Side-chain swaps in an antibody Fv modelled against a Streptomyces isomerase

A lone phenylalanine, set on a helix, offers its aromatic ring to the binding site on this target, an isomerase from Streptomyces (the sequence may cover just one domain). Strands and loops, including the C-terminal tail, complete the site. All structures and outcomes here come from a structural model, so they are plausible predictions that no experiment has checked.

Target: MSDITTTVTQYLALWNETDADKRAAGIAELFAPDAPYIDPLAAVEGHEGFGAVVAGAQEQFKGLSFELHGTVDTHHNLARFQWGLVTAPGTEPVAIGFDVLVTGDDGRIKGVYGFLDKVPGA

Starting design: VH: EVKLEESGGGLVQPGGSMKLSCVASGFTVSEKDMNWVRQSPEKGLDWVAEILSKKIGGVTHYAESVKGRFTISRDDSKNSVYLQMNNLRPEDTGIYYCTPAEPSKSYWGQGTLVTVSA VL: DVVMTQTPLSLPVSLGDQASISCRSSQSPGLYALFTYLHWFLQKPGQSPKLLIYKTSNRASGVPERFSGSGSGTDFTLKISRVEAEDLGVYFCSQSRLFSETFGGGTKLEIK

The predicted pose of the binder on its target:
Amino acid sequence: MSDITTTVTQYLALWNETDADKRAAGIAELFAPDAPYIDPLAAVEGHEGFGAVVAGAQEQFKGLSFELHGTVDTHHNLARFQWGLVTAPGTEPVAIGFDVLVTGDDGRIKGVYGFLDKVPGA
Amino acid sequence: EVKLEESGGGLVQPGGSMKLSCVASGFTVSEKDMNWVRQSPEKGLDWVAEILSKKIGGVTHYAESVKGRFTISRDDSKNSVYLQMNNLRPEDTGIYYCTPAEPSKSYWGQGTLVTVSA
Amino acid sequence: DVVMTQTPLSLPVSLGDQASISCRSSQSPGLYALFTYLHWFLQKPGQSPKLLIYKTSNRASGVPERFSGSGSGTDFTLKISRVEAEDLGVYFCSQSRLFSETFGGGTKLEIK
Repeated sequence: MSDITTTVTQYLALWNETDADKRAAGIAELFAPDAPYIDPLAAVEGHEGFGAVVAGAQEQFKGLSFELHGTVDTHHNLARFQWGLVTAPGTEPVAIGFDVLVTGDDGRIKGVYGFLDKVPGA
Repeated sequence: EVKLEESGGGLVQPGGSMKLSCVASGFTVSEKDMNWVRQSPEKGLDWVAEILSKKIGGVTHYAESVKGRFTISRDDSKNSVYLQMNNLRPEDTGIYYCTPAEPSKSYWGQGTLVTVSA
Repeated sequence: DVVMTQTPLSLPVSLGDQASISCRSSQSPGLYALFTYLHWFLQKPGQSPKLLIYKTSNRASGVPERFSGSGSGTDFTLKISRVEAEDLGVYFCSQSRLFSETFGGGTKLEIK
């Protein structure tokens, strides 16, 4: 597993971490201090901004979990991957997203840029 | 042609139990998310419960007002959805409809009346 | 909890009038926006509700073009360009989200 692929795995784990203190600590370890997070619903910067987005999503999607959908494609300091929002491991996702994740020289996340490929109620 | 037929309603005393049935034709129940919705003159339309399609894991969800008292289920061999209602209260009185959750094809049957009265 | 508020509760009209019914959500969709949909139903006397408009502005099959829906965020509107006798009844909005649905209290469209 490449270093950036490991970072993607850890990044997705943050979306599933329900303990607010553990999540905040994980964000601080993985993200550069001013890293942007941008998706169709939010454009925020920094650890507190991203933490608020995750907390809001966890509240909206109680009982669901985020998992990697397919493989992680990487080159240099970029990763692109899809993720699925699922009711249980291996079930058909109710939503599928696509993210580009950028790391800096120290391996921390320098930015995450997201799109949605499948939304519920199509 | 899509059709839904609800049945099993009637008069029941507070604290009693009742099981509602919904038989579908024109589509396969296990392939859809299915809802129960109820209607009363005093409270209007009120979502009760949902069972997700089999592909999405068949998970169930309930309105807070019925959690722990009502159970939604389905029987694929009979193309049917059920609502088991326990510990019934007067505020559960209403016409109960079964509907697919699909927004563009929301079909409602005629409903089945549940009256909870002493 | 989300509350859907419809106004007016009763809308007296003459045949041929334009009618406008409002539906407001008590909460901004925020992160819910992509999974949150607003629909409109008509219930005629003695009948079950029937879908008119789904996902804000899409007419259900067989619904006349005089019905239109619009809105975004917390504020949504159903318009009937020229009311006909068959349009009388109670109109409900609903907001569907993942694993839940919330209905408005209804608007009765009736003759003056």

HC and LC mark the binder's heavy and light chains, each numbered sequentially rather than by an antibody scheme. Residues without either prefix belong to the target.

At the start, LC F35 and LC L98 lie against that phenylalanine, F61, and against P120 in the tail. LC L31 and LC L34 meet L41, while CDR-H2 reaches T87, E92 and V94. Each variant is compared with the baseline, the best design so far, and its swaps carry forward only if it becomes the new baseline.

What happens when HC G57S, LC F35I and LC L98I are made together?

Prediction: The variant ranks far worse and is dropped. In the baseline, LC F35 in CDR-L1 rests on F61, V119 and P120, LC L98 in CDR-L3 shares F61 and P120, and HC G57 in CDR-H2 grazes T87 and T91. The variant has no reliable placement. Isoleucine branches close to the backbone and may fit this nonpolar patch poorly, but any of the swaps could be responsible.

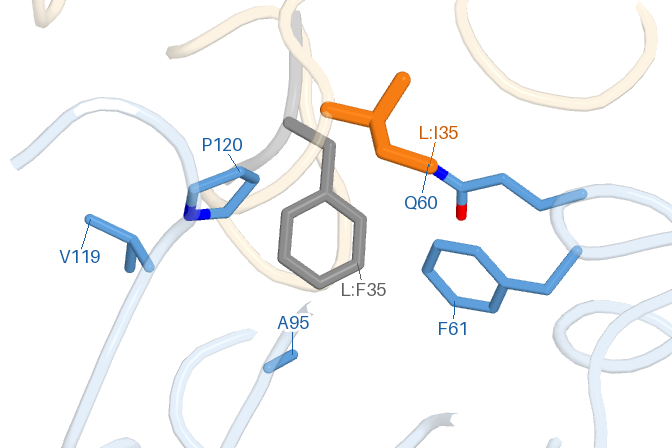
LC F35I beside target F61, V119 and P120, with the old side chain gray, the new one orange and target residues blue. Dashes in these pictures mark polar contacts in a single prediction; the discussion ignores those that don't recur across predictions.

How does the design fare with LC G30V and LC F35L?

Prediction: It ranks worse, so the baseline stays. LC G30 in CDR-L1 has no lasting target contact, and the model cannot place the variant with confidence. Leucine keeps LC position 35 hydrophobic but gives up the flat ring against F61 and P120, while valine restricts a flexible backbone. Either could matter.

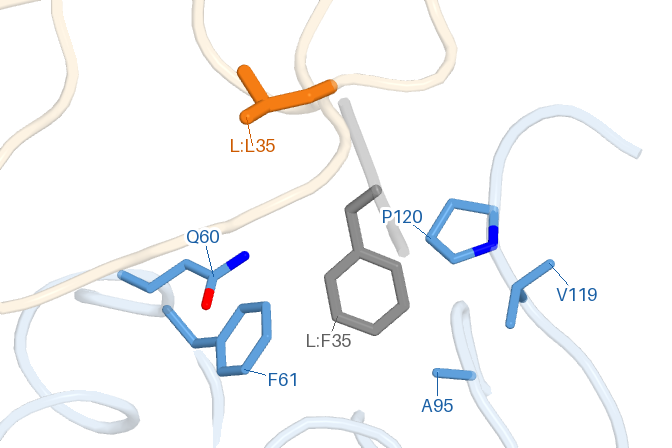
LC F35L near target F61, V119 and P120, with the variant laid onto the earlier design's pose.

What does LC G30L do alone?

Prediction: This swap is strongly deleterious and is discarded. The glycine has no stable contact to lose, yet with leucine the binding pose becomes uncertain. Glycine permits backbone angles that other residues resist, so it may help shape CDR-L1.

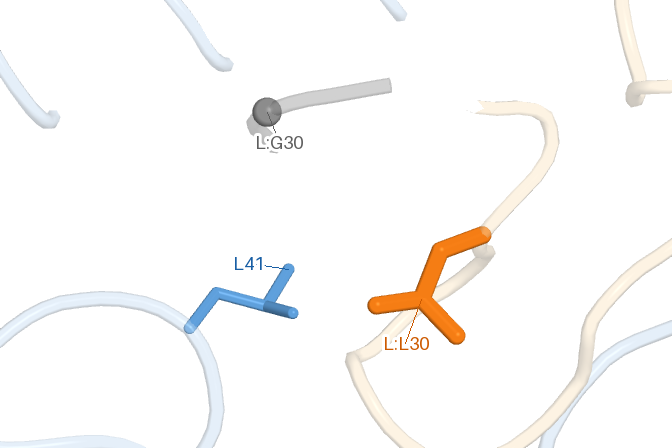
LC G30L near target L41, with the variant overlaid on the earlier design's pose.

What is the effect of LC L38F?

Prediction: The variant ranks better and becomes the baseline. Neither leucine nor phenylalanine keeps contact with the target from this CDR-L1 position. Elsewhere, the backbone of LC P29 gains a hydrogen bond to Q60, and LC Y32 now leans on L41. The larger ring may act indirectly, by adjusting how the loop sits.

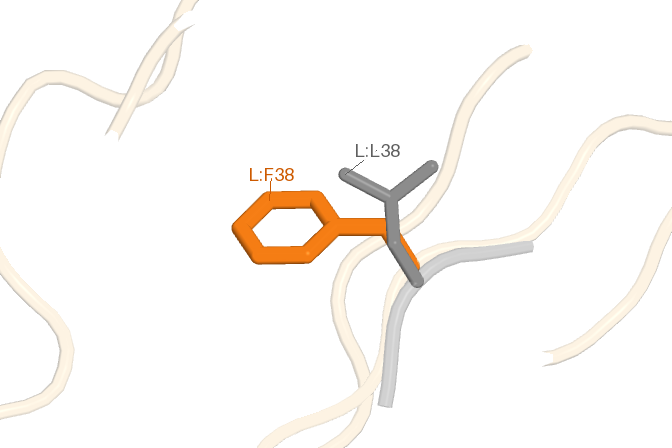
LC L38F, with no target residue close enough to be drawn.

What follows from LC Y32T with LC F35Y?

Prediction: The pair ranks far worse and is set aside. In the baseline, LC Y32 of CDR-L1 spreads over L41, A57, Q60 and F61, and LC F35 meets F61, A95, V119 and P120. No dependable pose emerges after the swaps. Threonine offers much less surface than tyrosine, and the hydroxyl added at LC position 35 would face nonpolar surroundings, though the two effects cannot be separated.

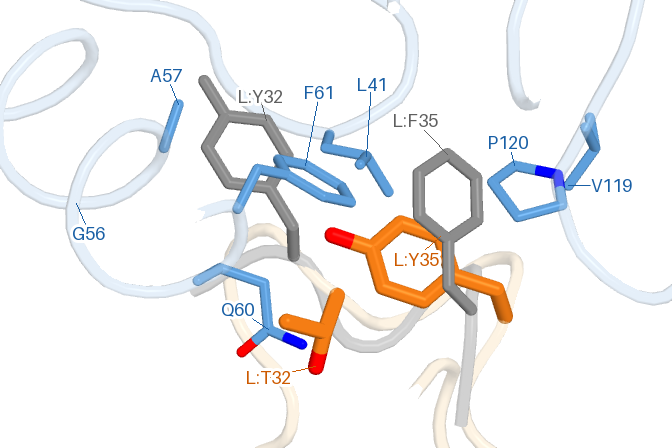
LC F35Y and LC Y32T among target L41, A57, Q60, F61 and P120.

How does LC Y37I compare?

Prediction: It ranks worse, and the tyrosine stays. From CDR-L1, LC Y37 hydrogen-bonds to the backbone of P120. Isoleucine settles against G121 but has no polar group to replace that bond, which probably explains the loss.

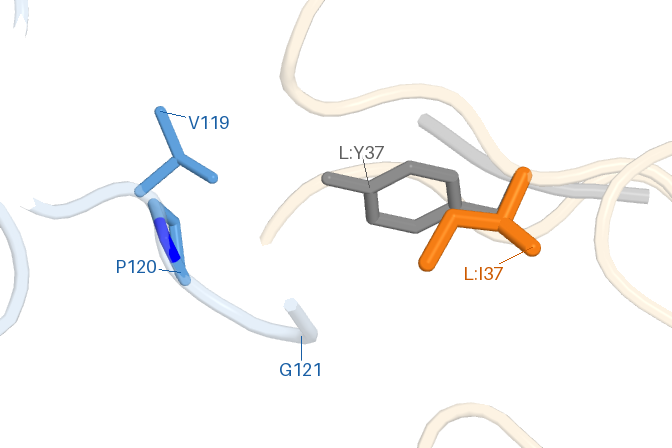
LC Y37I next to target V119, P120 and G121.

What comes of LC L31T?

Prediction: The swap is deleterious on this baseline and is not kept. LC L31 in CDR-L1 now lies against V53 on the helix, whereas the threonine variant cannot be positioned reliably. A shorter, more polar side chain may fail to maintain that hydrophobic contact.

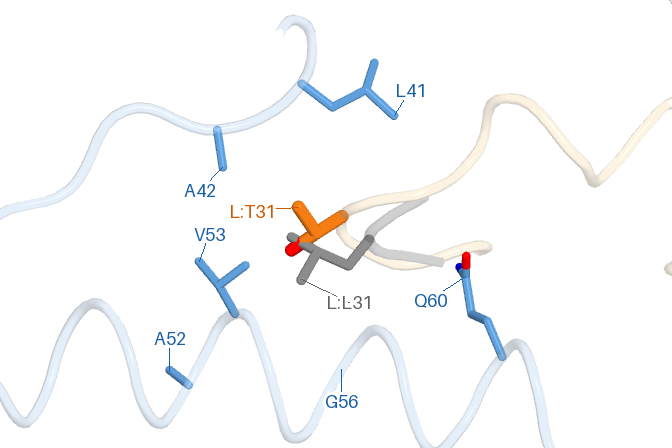
LC L31T near target L41, V53, G56 and Q60.

What does HC G57A change?

Prediction: The design ranks far worse, leaving the baseline as it is. The glycine only brushes T87 and T91, yet adding a methyl group leaves the pose unresolved. The loop may need glycine's backbone freedom or its lack of bulk, which would also fit the earlier result with HC G57S.

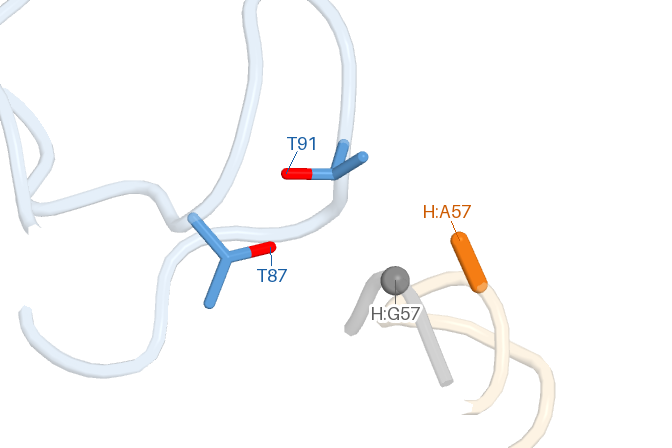
HC G57A beside target T87 and T91, with the variant superimposed on the earlier design's pose.

Where do HC I56S, LC P29L and LC Y32F lead?

Prediction: Together they are strongly deleterious, and none is retained. In the baseline, HC I56 in CDR-H2 rests on V94 and bonds to T87 through its backbone, LC P29 in CDR-L1 bonds to Q60, and LC Y32 covers L41 and the helix. The variant's placement is uncertain. Serine loses nonpolar surface, leucine relaxes proline's constraint and phenylalanine lacks the hydroxyl, so no single cause stands out.

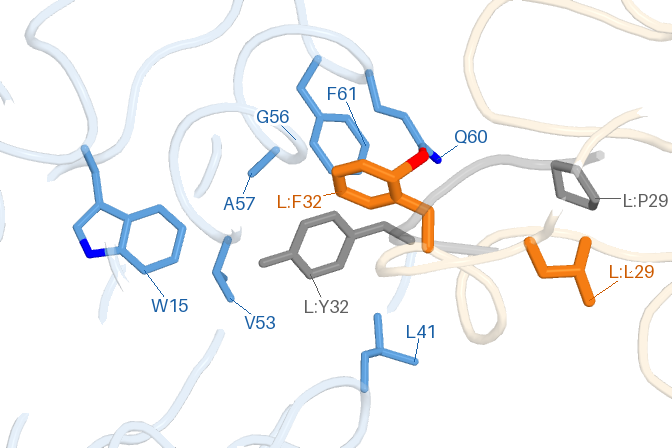
LC Y32F and LC P29L near target L41, A57, Q60 and F61.

What about LC G30D, LC Y32I and LC Y37N?

Prediction: This combination ranks worse and is dropped. LC G30 skims Q60, and the aspartate skims L41 instead. Isoleucine reduces the broad contact of LC Y32 to glancing touches on L41, Q60 and F61. Asparagine at LC position 37 only just reaches P120, without the hydrogen bond, and LC P29 loses its bond to Q60. The shorter replacements for the tyrosines seem to loosen CDR-L1, though the aspartate may contribute.

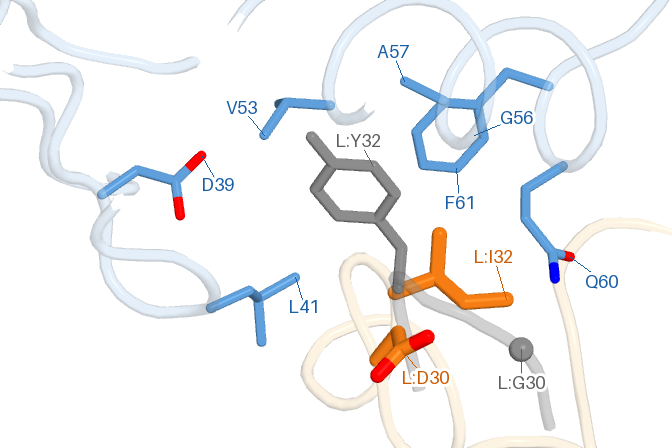
LC Y32I and LC G30D facing target L41, Q60 and F61.

How do HC S53R and HC I56Q fare?

Prediction: The pair ranks far better and gives the new baseline. HC S53 in CDR-H2 has no sustained contact, but the long arginine hydrogen-bonds to the backbone of G121 and A122, despite approaching the like charge of K118. Glutamine preserves the backbone bond to T87 and the contact with V94. It also lies against E92 and hydrogen-bonds to both E92 and the backbone of P93.

Meanwhile, LC P29, LC Y37 and LC K55 lose their bonds to Q60, P120 and G121, respectively. The new CDR-H2 bonds appear to outweigh these losses, but neither swap can be credited alone.

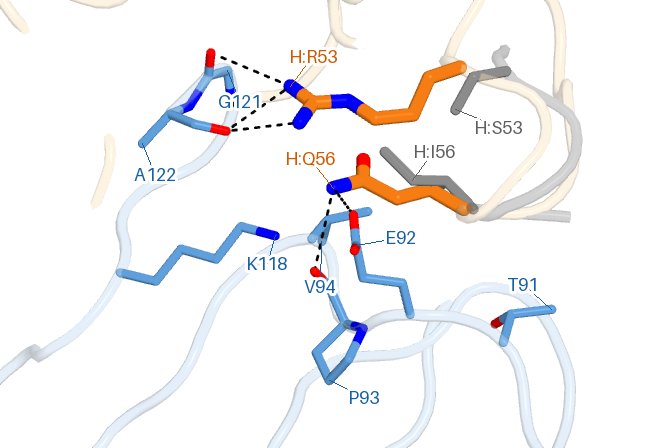
HC I56Q and HC S53R with target E92, P93, V94, K118, G121 and A122.

What results from HC Q56D?

Prediction: The variant ranks far worse, so glutamine remains. HC Q56 engages T87, E92, P93 and V94, while the aspartate variant has no trustworthy pose. Aspartate is shorter, lacks a side-chain hydrogen-bond donor and would put a negative charge near E92, all plausible reasons.

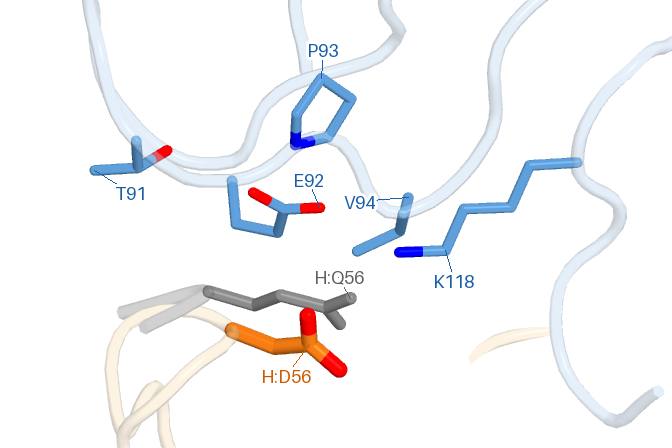
HC Q56D near target E92, P93 and V94.

What happens with HC A101T, LC L31T and LC R97N?

Prediction: The set is beneficial and becomes the baseline. HC position 101 in CDR-H3 grazes G121 before and after, and LC position 97 in CDR-L3 has no persistent contact either way. LC position 31 trades a faint touch on L41 for one on Q60. These contacts do not explain the gain. LC L31T was deleterious alone, but here the leucine has already left V53, so replacing it may cost less.

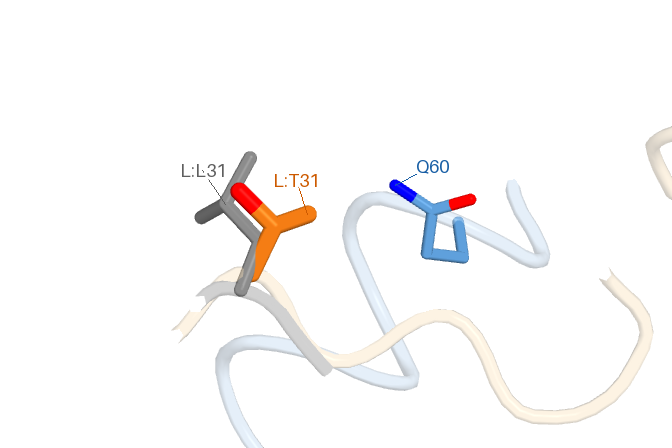
LC L31T beside target Q60.

What is the effect of HC K105E, LC A33S and LC T36S?

Prediction: They are about neutral and are not carried forward. HC position 105 in CDR-H3 and LC position 36 in CDR-L1 lack steady target contacts before and after. LC A33 brushes L41 and Q60, and the serine only L41. Elsewhere, LC T31 settles on Q60 and LC L34 on F61, while HC R53 again nears K118. These shifts may offset one another.

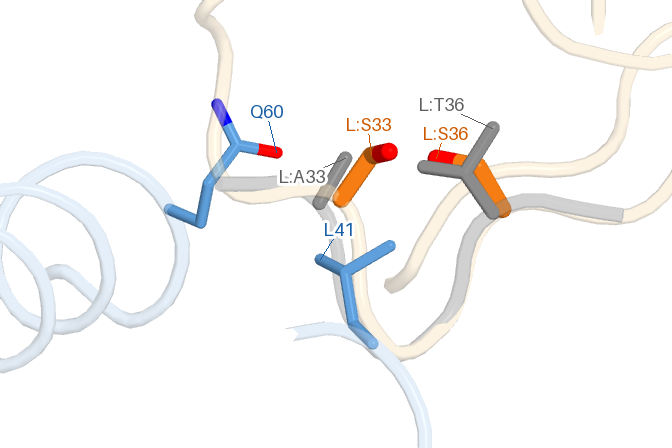
LC A33S and LC T36S near target L41 and Q60.

The best design overall carries HC S53R, HC I56Q, HC A101T, LC L31T, LC L38F and LC R97N. It ranks far better than the start, and its interface is modelled with confidence.

Final design: VH: EVKLEESGGGLVQPGGSMKLSCVASGFTVSEKDMNWVRQSPEKGLDWVAEILRKKQGGVTHYAESVKGRFTISRDDSKNSVYLQMNNLRPEDTGIYYCTPTEPSKSYWGQGTLVTVSA VL: DVVMTQTPLSLPVSLGDQASISCRSSQSPGTYALFTYFHWFLQKPGQSPKLLIYKTSNRASGVPERFSGSGSGTDFTLKISRVEAEDLGVYFCSQSNLFSETFGGGTKLEIK

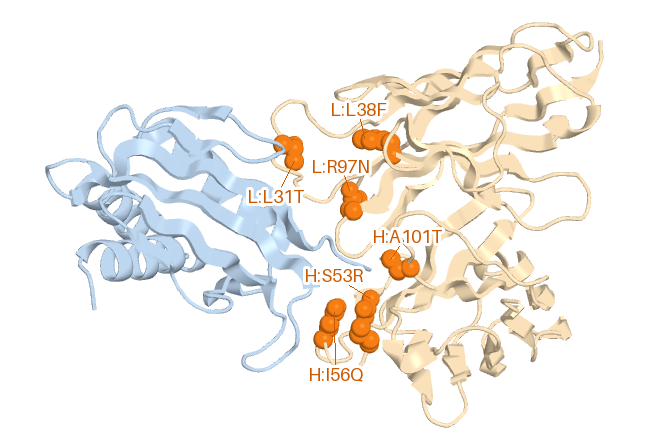
The whole final complex, with the target pale blue, the binder pale orange and side chains that differ from the start as orange spheres.

The predictions favor hydrophobic side chains against the target's nonpolar patch. LC F35 and LC L98 cover F61 and P120, LC L34 meets P40, L41 and L116, and LC F99 meets L64. LC Y32 ends up across L41 and the helix, hydrogen-bonded to D39. Every variant replacing LC Y32 or LC F35 ranks lower, although always alongside other swaps.

On the polar side, the predictions favor long hydrogen-bond donors: HC Q56 for E92 and P93, and HC R53 for the tail's backbone. HC K55 and HC V59 support them at E92 and T87. Away from the target, phenylalanine is preferred to leucine at LC position 38. The changes to avoid are aspartate at HC position 56, isoleucine in place of LC Y37, and added side chains at HC G57 or LC G30, glycines that seem to matter despite making so little contact.